Biochemist: How does an antibody grip a surface where glutamines and charged side chains mingle with aromatic and aliphatic ones? Every polar group it buries gives up water and needs a replacement partner.

Structural biologist: That is the problem this bacterial plasmid stabilization protein poses, across a site made of helices and loops. Every structure and binding effect we discuss is computed, and none is measured.

Biochemist: The target sequence is: MKKVIFLPQAEQEMNQAAIFYDKHRQGLGREFLSMIKKGTDAISINPISYPIQRNGIRRILVGRFPYGIMYCDEEEQIVVIAVMHLHRAPDYWIHRVSEQASEYR

The starting antibody Fv is: VH: EVQLVESGGGLVKPGGSLKLSCTASGFTFKKYNMSWVRQTPEKRLEWVAFINAKGDITYYPDTVKGRFTISRDNAENTLYLQMSSLKSEDTAIYYCARLRRSVFDYWGLGTTLTVSS VL: DIQMTQSPSSLSASLGGRVTITCKASQDVGKNVAWYQHKPGKGPRLLIHYADKLQPGIPSRFSGSGSGRDYSFSISNLEPEDVATYYCLQSFGPLSFGAGTKLELK

A model of the two together, with the target as the first chain:
């Protein structure tokens, strides 16, 4: 199982989404974070089972929520580059792409 | 020592074209994402083009999209910016910059483009 | 897109003094802020990333802080070599810079 690492921008997106859902309904943010955890556990087990969106960047959908986890499968680790609301522009995260992800995928 | 050296700047009339080059040394060029950043006469810095390490992903802000093309030659350690349909607002110092972890960690000295009648 | 409002636009300070420059982001950028020094005839130089992490080789008299939308950059014990223009950069969204702060010595 590979270690999953969040970029600072991805971590902030996750935290902002959790805060947003808690404001909507108490406890909903915790449910969102639980679904993020399930997504990252699935990636850790089999990182190549989810579709490539662009140039080695893959996406797993966050169950029940309109979010995707955007990630790179690197040699020794998995890097989450975004926790993306699915209605955002599809390439706003492009500057976050690591050199290793570009090299291997 | 990381070095980035830009060239190809000059004076061009509106509607004209120009190609900038940037030669890289002191690091493994093909492993790094690269960008062009320009400094306007008002001293503002603007991100104008991105290319990934492999060279198959590019990005442009709307201000230059369709007019500028970034490319790279990893065998020659060279980054390019092809500019066309140039406007007076494209007048700037153009920097070649290396990206790492979403920030520009090394920059060249810049090459000046002046677009004037 | 994210705007970075940098202030002041210019300042003048005495050798050995201390200055502080601020950037306010149009939205929460989660410490995804870098600070650059730019001198005429040279390319910009990365000083600080992730709001407060000093780049290797940069003197400790440079510092950064902040969170959310509000970020600060300070230089203590000002030296003649610090005469430059300073820029913030946010890297949470599509990259954008503050307008810059020109620092001069009295």
């Amino acid at each position: 199982m590979k270690k999953v690492i969040f970029l600072p921008q991805a971590e902030q997106e996750m935290n902002q989404a959790a805060i947003f859902y808690d404001k909507h309904r108490q406890g909903l943010g915790r449910e969102f974070l639980s679904m993020i955890k399930k997504g990252t556990d699935a990636i850790s087990i089999n990182p190549i089972s989810y579709p490539i969106q662009r140039n080695g960047i893959r996406r797993i959908l966050v169950g029940r929520f309109p979010y995707g986890i955007m990630y790179c499968d690197e040699e020794e680790q998995i890097v989450v580059i975004a926790v993306m609301h699915l209605h955002r522009a599809p390439d706003y995260w492009i500057h976050r792409v690591s050199e290793q992800a570009s090299e291997y995928r | 020592e990381v070095q980035l050296v830009e060239s190809g700047g000059g004076l061009v009339k509106p509607g004209g074209s120009l190609k900038l080059s940037c030669t890289a040394s002191g690091f493994t060029f093909k492993k790094y994402n690269m960008s062009w950043v320009r400094q306007t006469p008002e001293k503002r810095l603007e991100w104008v083009a991105f290319i990934n390490a492999k060279g198959d992903i590019t990005y442009y802000p709307d201000t230059v999209k369709g007019r500028f093309t970034i490319s790279r030659d990893n065998a020659e350690n060279t980054l390019y910016l092809q500019m066309s349909s140039l406007k007076s607002e494209d007048t700037a110092i153009y920097y070649c910059a290396r990206l790492r972890r979403s920030v520009f960690d090394y920059w060249g000295l810049g090459t000046t483009l002046t677009v004037s009648s | 897109d994210i705007q970075m409002t940098q202030s002041p636009s210019s300042l003048s300070a005495s050798l050995g003094g201390r200055v502080t420059i601020t950037c306010k982001a149009s939205q929460d950028v989660g410490k995804n802020v870098a600070w650059y020094q730019h001198k005429p005839g040279k390319g910009p130089r990365l000083l600080i990333h992730y709001a407060d992490k000093l780049q290797p080789g940069i003197p400790s008299r440079f510092s950064g802080s902040g969170s959310g939308r509000d970020y600060s950059f300070s230089i203590s014990n000002l030296e003649p070599e610090d005469v430059a223009t300073y820029y913030c950069l946010q890297s949470f969204g599509p990259l954008s810079f503050g307008a810059g702060t020109k620092l001069e010595l009295k």

With heavy (HC) and light (LC) chains each numbered sequentially, what touches what?

Structural biologist: HC Trp47, HC Phe50 and LC Leu95 surround target His95, while HC Phe50, Ile57 and Tyr59 meet target Ile94. HC Asn33 hydrogen-bonds to the backbone of target Val97, and the LC loops cover target Pro8, Gln9, Gln12 and Glu13. Each round is compared with the template, the best design so far.

Biochemist: Which way does predicted affinity move with LC proline 94 to tyrosine?

Structural biologist: Sharply upward. Proline only grazes target Tyr92 and His95. Tyrosine lies against target Ala89, Asp91 and Tyr92 and hydrogen-bonds to Asp91, although LC Ser91 loses its backbone bond to target His95. A broad ring with a polar tip seems to suit this mixed patch. This becomes the template.

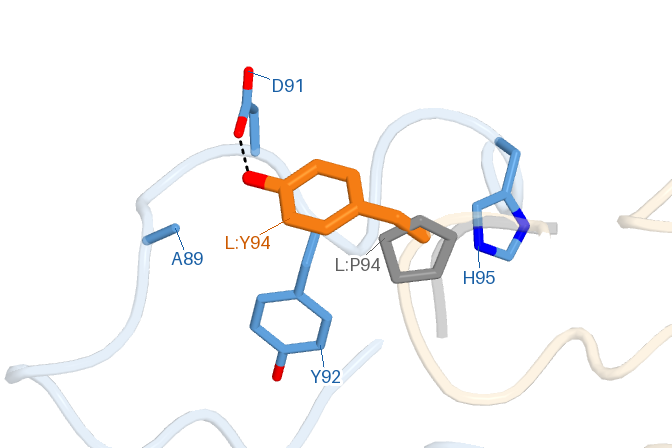
LC proline 94 to tyrosine beside target Ala89, Asp91, Tyr92 and His95, with the old side chain gray, the new one orange and the target blue. Dashes in these pictures mark polar contacts in a single prediction; the text follows the consensus of the predictions, so the two can differ.

Biochemist: Is modelled binding enhanced by LC tyrosine 94 to arginine?

Structural biologist: No, diminished. Arginine forms a salt bridge with target Asp91 and still meets Tyr92, but leaves Ala89. Charge pairing apparently cannot replace the ring's fit, so tyrosine stays.

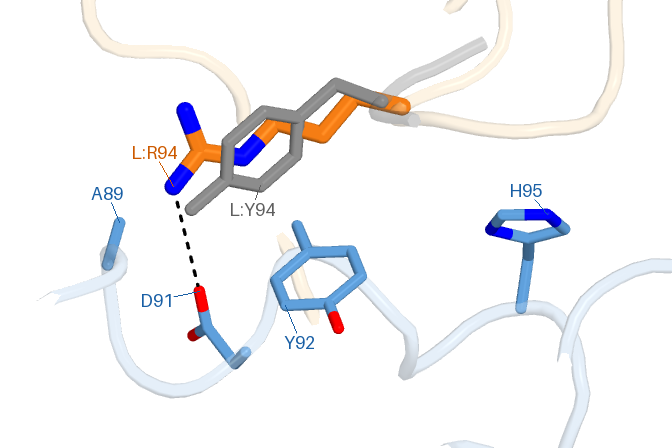
LC tyrosine 94 to arginine, with target Ala89, Asp91, Tyr92 and His95.

Biochemist: Does LC tyrosine 94 to alanine retain, exceed or fall short of the template's predicted binding?

Structural biologist: It falls far short. The methyl group merely brushes target Tyr92 and His95, much as proline does. Both the ring's packing and its hydrogen bond to target Asp91 are gone.

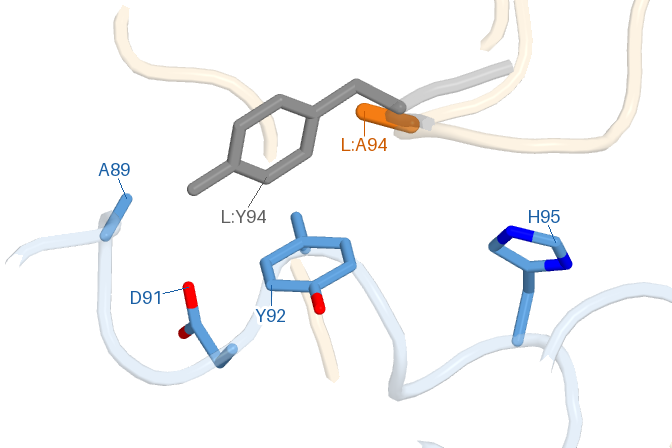
LC tyrosine 94 to alanine, with target Ala89, Asp91, Tyr92 and His95.

Biochemist: Your verdict on HC leucine 99 to alanine with HC arginine 101 to phenylalanine: tighter, looser or the same?

Structural biologist: Looser, by prediction. Phenylalanine reaches target Glu103 and Tyr104, where arginine has no lasting contact, and HC Ser102 gains bonds to target Glu99. But alanine gives up leucine's contact with target His95, and LC Gly93 loses its backbone bond to that residue. The losses may outweigh the gains, though neither mutation can be blamed alone.

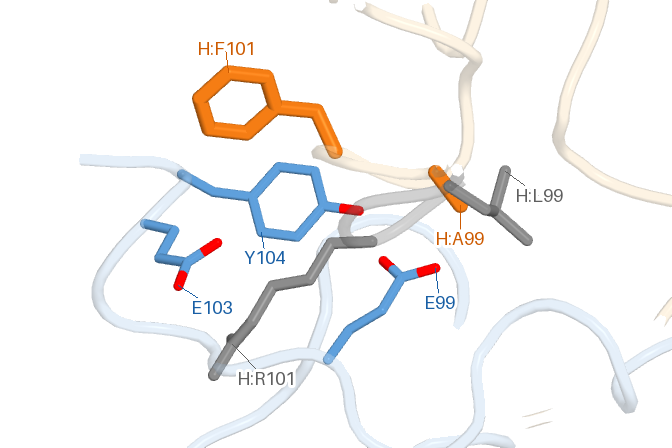
HC leucine 99 to alanine and arginine 101 to phenylalanine near target Glu99, Glu103 and Tyr104, with the old binder laid onto the new pose.

Biochemist: Where does computed affinity go with HC arginine 101 to leucine plus LC tyrosine 94 to methionine?

Structural biologist: Steeply downward. Leucine also reaches target Glu103 and Tyr104, but methionine keeps only target Tyr92, losing Ala89 and Asp91. The LC Gly93 bond to target His95 disappears again. Losing the tyrosine is a plausible cause, given the earlier rounds, but this pair does not isolate it.

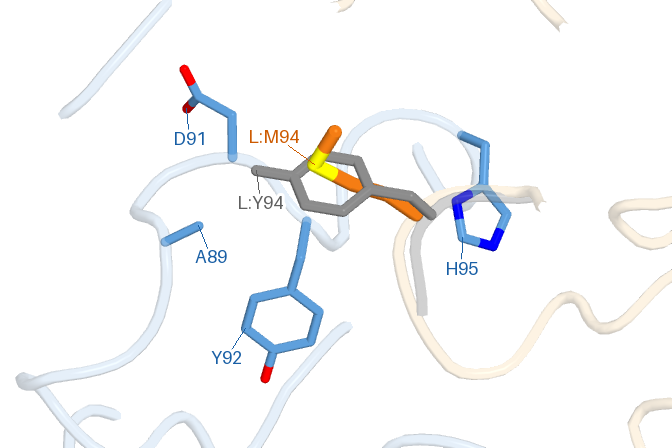
LC tyrosine 94 to methionine, with target Ala89, Asp91, Tyr92 and His95.

Biochemist: Does HC arginine 100 to asparagine enhance predicted binding?

Structural biologist: No, it is essentially unaltered. Arginine only skims target Glu99, and asparagine finds no regular partner. Elsewhere, HC Ser102 gains a bond to the target His95 backbone while HC Tyr59 leaves target Asp91. The arginine seems to contribute little, and the template stands.

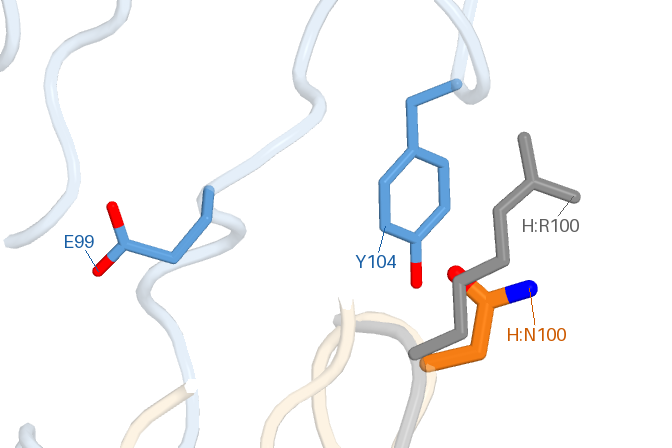
HC arginine 100 to asparagine, with target Glu99 and Tyr104.

Biochemist: How does HC lysine 54 to aspartate compare with the template?

Structural biologist: It retains the modelled binding. Lysine is only just in reach of target Ser102, and aspartate makes no persistent contact, so this position probably faces mostly solvent. A salt bridge appears between HC Arg100 and target Glu103 without net benefit. The mutation is not kept.

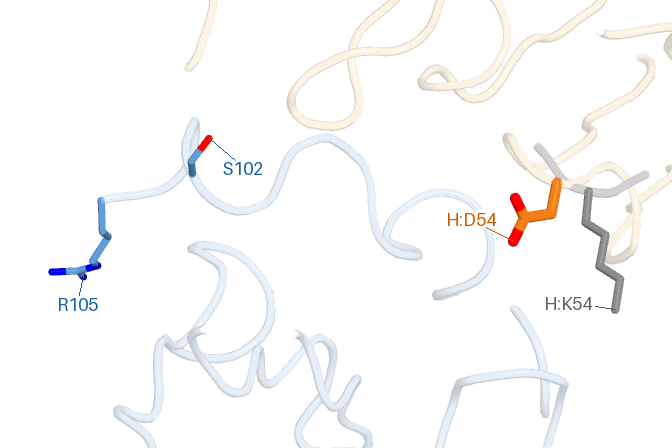
HC lysine 54 to aspartate, with target Ser102 and Arg105.

Biochemist: Tighter, looser or the same for HC asparagine 33 to tryptophan?

Structural biologist: Much looser, the prediction says. Tryptophan rests against target Val97 but gives up asparagine's hydrogen bond to that residue's backbone. HC Trp47 also loses target His95, and HC Ile57 loses target Ile94. I infer that the bulky ring both removes a polar anchor and disturbs its neighbours.

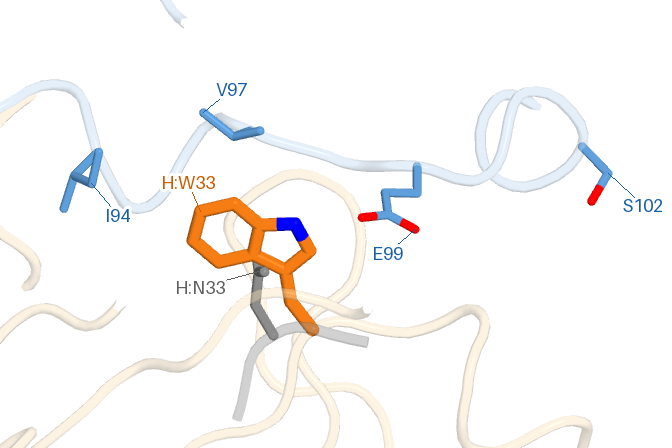
HC asparagine 33 to tryptophan, with target Ile94, Val97, Glu99 and Ser102.

Biochemist: In which direction does LC leucine 95 to aspartate take expected affinity?

Structural biologist: Far downward. Leucine sits against target His95, whereas with aspartate the complex has no reliable predicted arrangement, so I cannot describe new contacts. Burying a carboxylate in a hydrophobic wall is generally costly, which may be the reason.

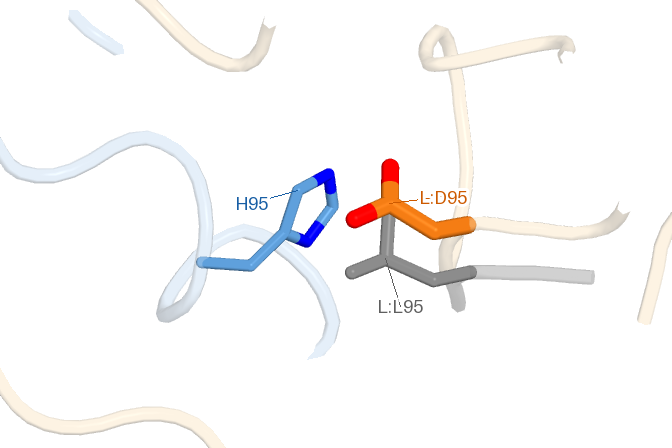
LC leucine 95 to aspartate, with target His95.

Biochemist: Is predicted binding improved by HC arginine 101 to alanine?

Structural biologist: No, it hardly changes. Arginine has no dependable contact in this template, and alanine only brushes target Glu99. That side chain looks dispensable, which points suspicion at the partner mutations in the earlier pairs, though those put larger residues here. The template keeps arginine.

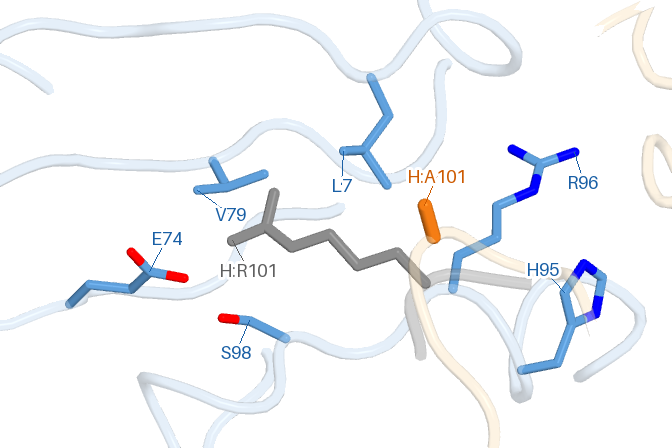
HC arginine 101 to alanine, with target Leu7, Glu74, Val79, His95, Arg96 and Ser98.

Biochemist: Does LC valine 29 to isoleucine with LC serine 91 to asparagine match, exceed or fall short of the template?

Structural biologist: It exceeds it in predicted binding, and both mutations enter the template. Isoleucine just reaches target Gln12, which valine does not, and asparagine keeps serine's backbone hydrogen bond to target Gln9. HC Ser102 gains a bond to the target His95 backbone. Such small changes don't clearly explain the gain, and the credit belongs to the pair.

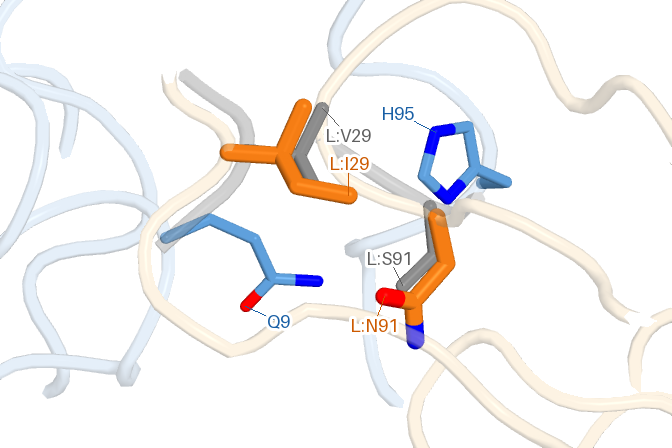
LC valine 29 to isoleucine and serine 91 to asparagine, with target Gln9 and His95.

Biochemist: And the verdict on LC glycine 93 to arginine?

Structural biologist: The same computed binding. Glycine's backbone bond to target His95 gives way to contacts with target Tyr92 and Arg88, the latter bringing like charges together. HC Ser102 also loses its bonds to target His95, while HC Asn33 and Phe50 gain contacts with target Glu99 and Val97, respectively. Gains and losses seem to cancel, and glycine stays.

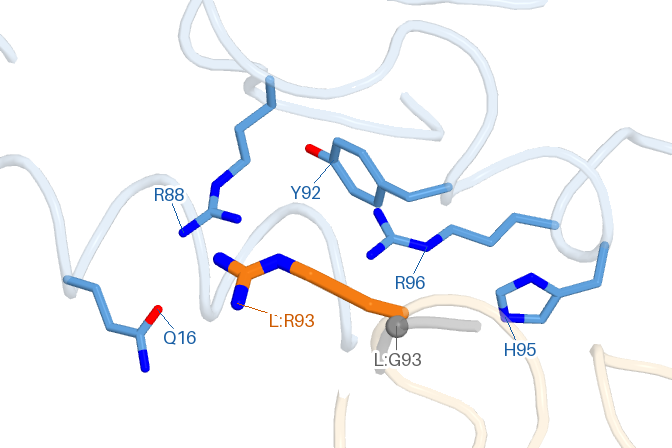
LC glycine 93 to arginine, with target Gln16, Arg88, Tyr92, His95 and Arg96.

Biochemist: Which way does modelled affinity move with LC phenylalanine 92 to leucine?

Structural biologist: Upward. Leucine lets go of target Glu13 but keeps the packing against Gln9 and Gln12 and the backbone bond to Arg96. The backbone of LC Asp28 now bonds to target Gln12 instead of Gln16, and LC Asn32 gains target Pro8. Perhaps the smaller side chain lets the neighbouring loop settle against this helix. Leucine joins the template.

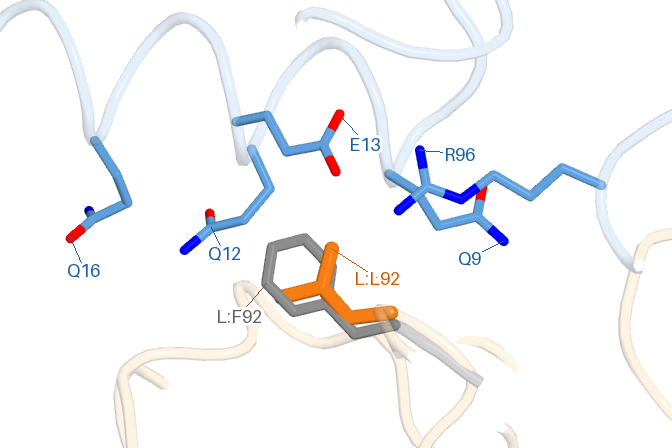
LC phenylalanine 92 to leucine, with target Gln9, Gln12, Glu13, Gln16 and Arg96.

Biochemist: Does HC isoleucine 57 to leucine strengthen predicted binding?

Structural biologist: No, it stays about level. Both isomers cover target Ile94, with leucine exchanging target Asn55 for Arg54 and Val97. HC Asp56 replaces HC Asn52 as the hydrogen-bond partner of target Asn55. Either aliphatic shape appears to serve, so isoleucine remains.

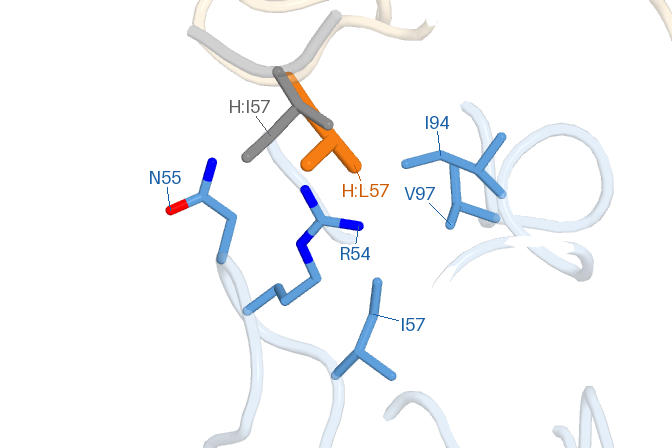
HC isoleucine 57 to leucine, with target Arg54, Asn55, Ile57, Ile94 and Val97.

Biochemist: Where does HC phenylalanine 50 to threonine stand against the template?

Structural biologist: Far short of its expected binding. The ring spans target Ile94 and His95, and threonine holds neither. HC Trp47 loses target His95 too. HC Tyr59 picks up that histidine and leaves target Asp91, but apparently cannot make up for the missing ring.

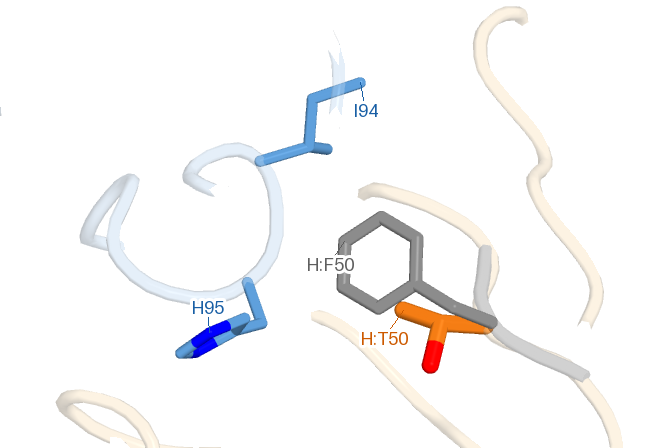
HC phenylalanine 50 to threonine, with target Ile94 and His95.

Biochemist: On the present template, is LC tyrosine 94 to alanine tighter, looser or the same?

Structural biologist: Looser in the model. Again, the hydrogen bond to target Asp91 and the packing against Asp91 and Tyr92 give way to glancing contacts with Tyr92 and His95. The penalty is milder than before, possibly because the other LC mutations cushion it.

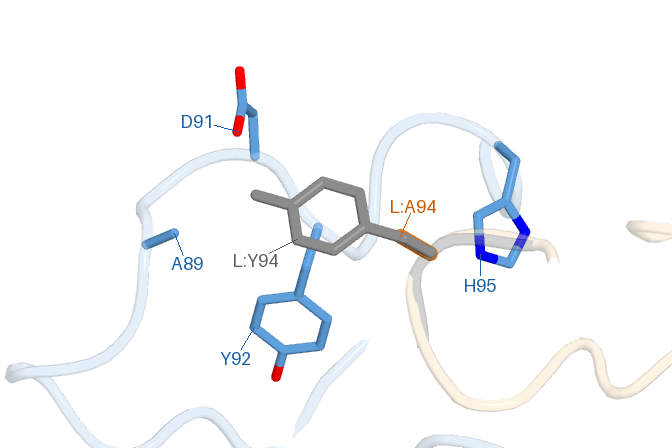
LC tyrosine 94 to alanine, with target Ala89, Asp91, Tyr92 and His95.

Biochemist: What happens to predicted affinity with HC asparagine 33 to glycine and HC serine 102 to asparagine?

Structural biologist: It drops a long way. Glycine trades the bond to the target Val97 backbone for a backbone bond with target Ser98. The new asparagine still bonds to target Gln9 and lies against His95 and Arg96, but lacks serine's hydrogen bonds to His95. LC Asn91 and Gly93 lose their backbone bonds to target Gln9 and His95, respectively. The polar network seems disrupted, though I cannot divide the blame.

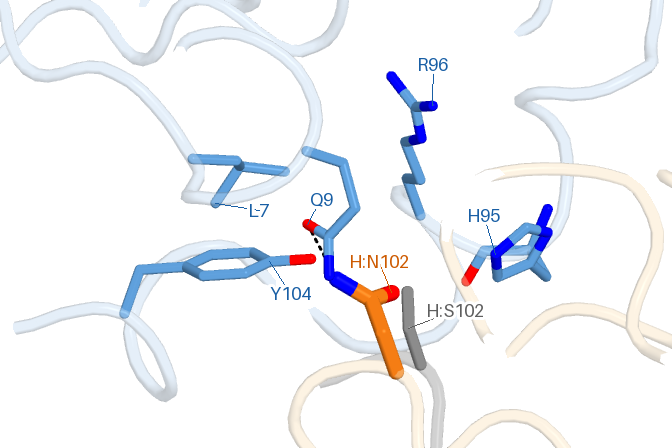
HC serine 102 to asparagine, with target Leu7, Gln9, His95, Arg96 and Tyr104.

Biochemist: Is computed binding enhanced by HC leucine 99 to alanine with HC arginine 101 to glycine?

Structural biologist: No, diminished. Leucine and alanine alike only skim target Glu99. Glycine loses the contact that arginine makes with target Tyr104 in this template, and HC Asn52 loses its bond to target Asn55. Both pairs that remove HC Leu99 do worse, hinting that it supports the loop, but glycine's flexibility could also contribute.

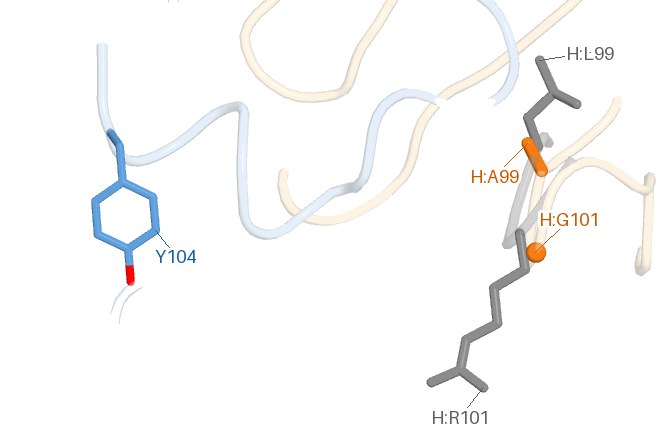
HC leucine 99 to alanine and arginine 101 to glycine, with target Tyr104.

Biochemist: So which design comes out best?

Structural biologist: The one carrying LC valine 29 to isoleucine, serine 91 to asparagine, phenylalanine 92 to leucine and proline 94 to tyrosine, with HC unchanged. It is predicted to bind far better than the start, through a confidently modelled interface.

Its sequence is: VH: EVQLVESGGGLVKPGGSLKLSCTASGFTFKKYNMSWVRQTPEKRLEWVAFINAKGDITYYPDTVKGRFTISRDNAENTLYLQMSSLKSEDTAIYYCARLRRSVFDYWGLGTTLTVSS VL: DIQMTQSPSSLSASLGGRVTITCKASQDIGKNVAWYQHKPGKGPRLLIHYADKLQPGIPSRFSGSGSGRDYSFSISNLEPEDVATYYCLQNLGYLSFGAGTKLELK

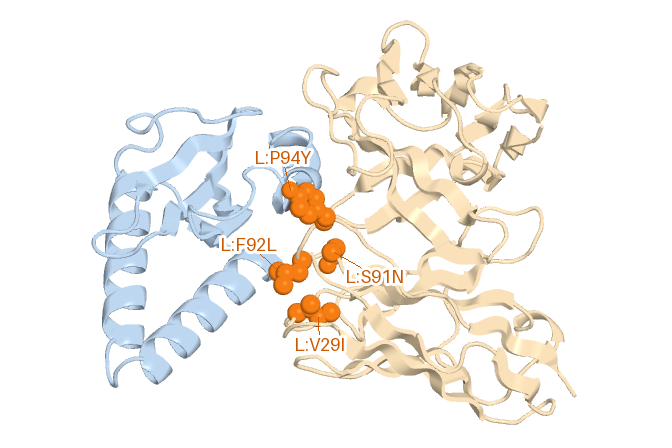
The whole final complex, with the target pale blue, the binder pale orange and side chains that differ from the start as orange spheres.

Biochemist: What does this target want from a binder?

Structural biologist: The predictions favor a hydrophobic enclosure for target Ile94 and His95, built from an aromatic ring at HC 50, leucine at LC 95 and an aliphatic residue at HC 57, alongside HC Trp47 and Tyr59. They favor tyrosine at LC 94, covering target Tyr92 while hydrogen-bonding to Asp91. Along the helix bearing target Gln9 and Gln12, they prefer leucine to phenylalanine at LC 92, with LC Ile29 and Asn91 as a pair. Compact polar residues look worth keeping at HC 33, for the target Val97 backbone, and, less certainly, at HC 102, for target Gln9 and His95.

They disfavor bulk at HC 33, a small polar residue at HC 50, a carboxylate at LC 95 and giving up the ring at LC 94, even for a salt bridge. The single mutations tried at HC 54, 100 and 101 make little predicted difference, and extra peripheral contacts are no reason to loosen the hold around target His95.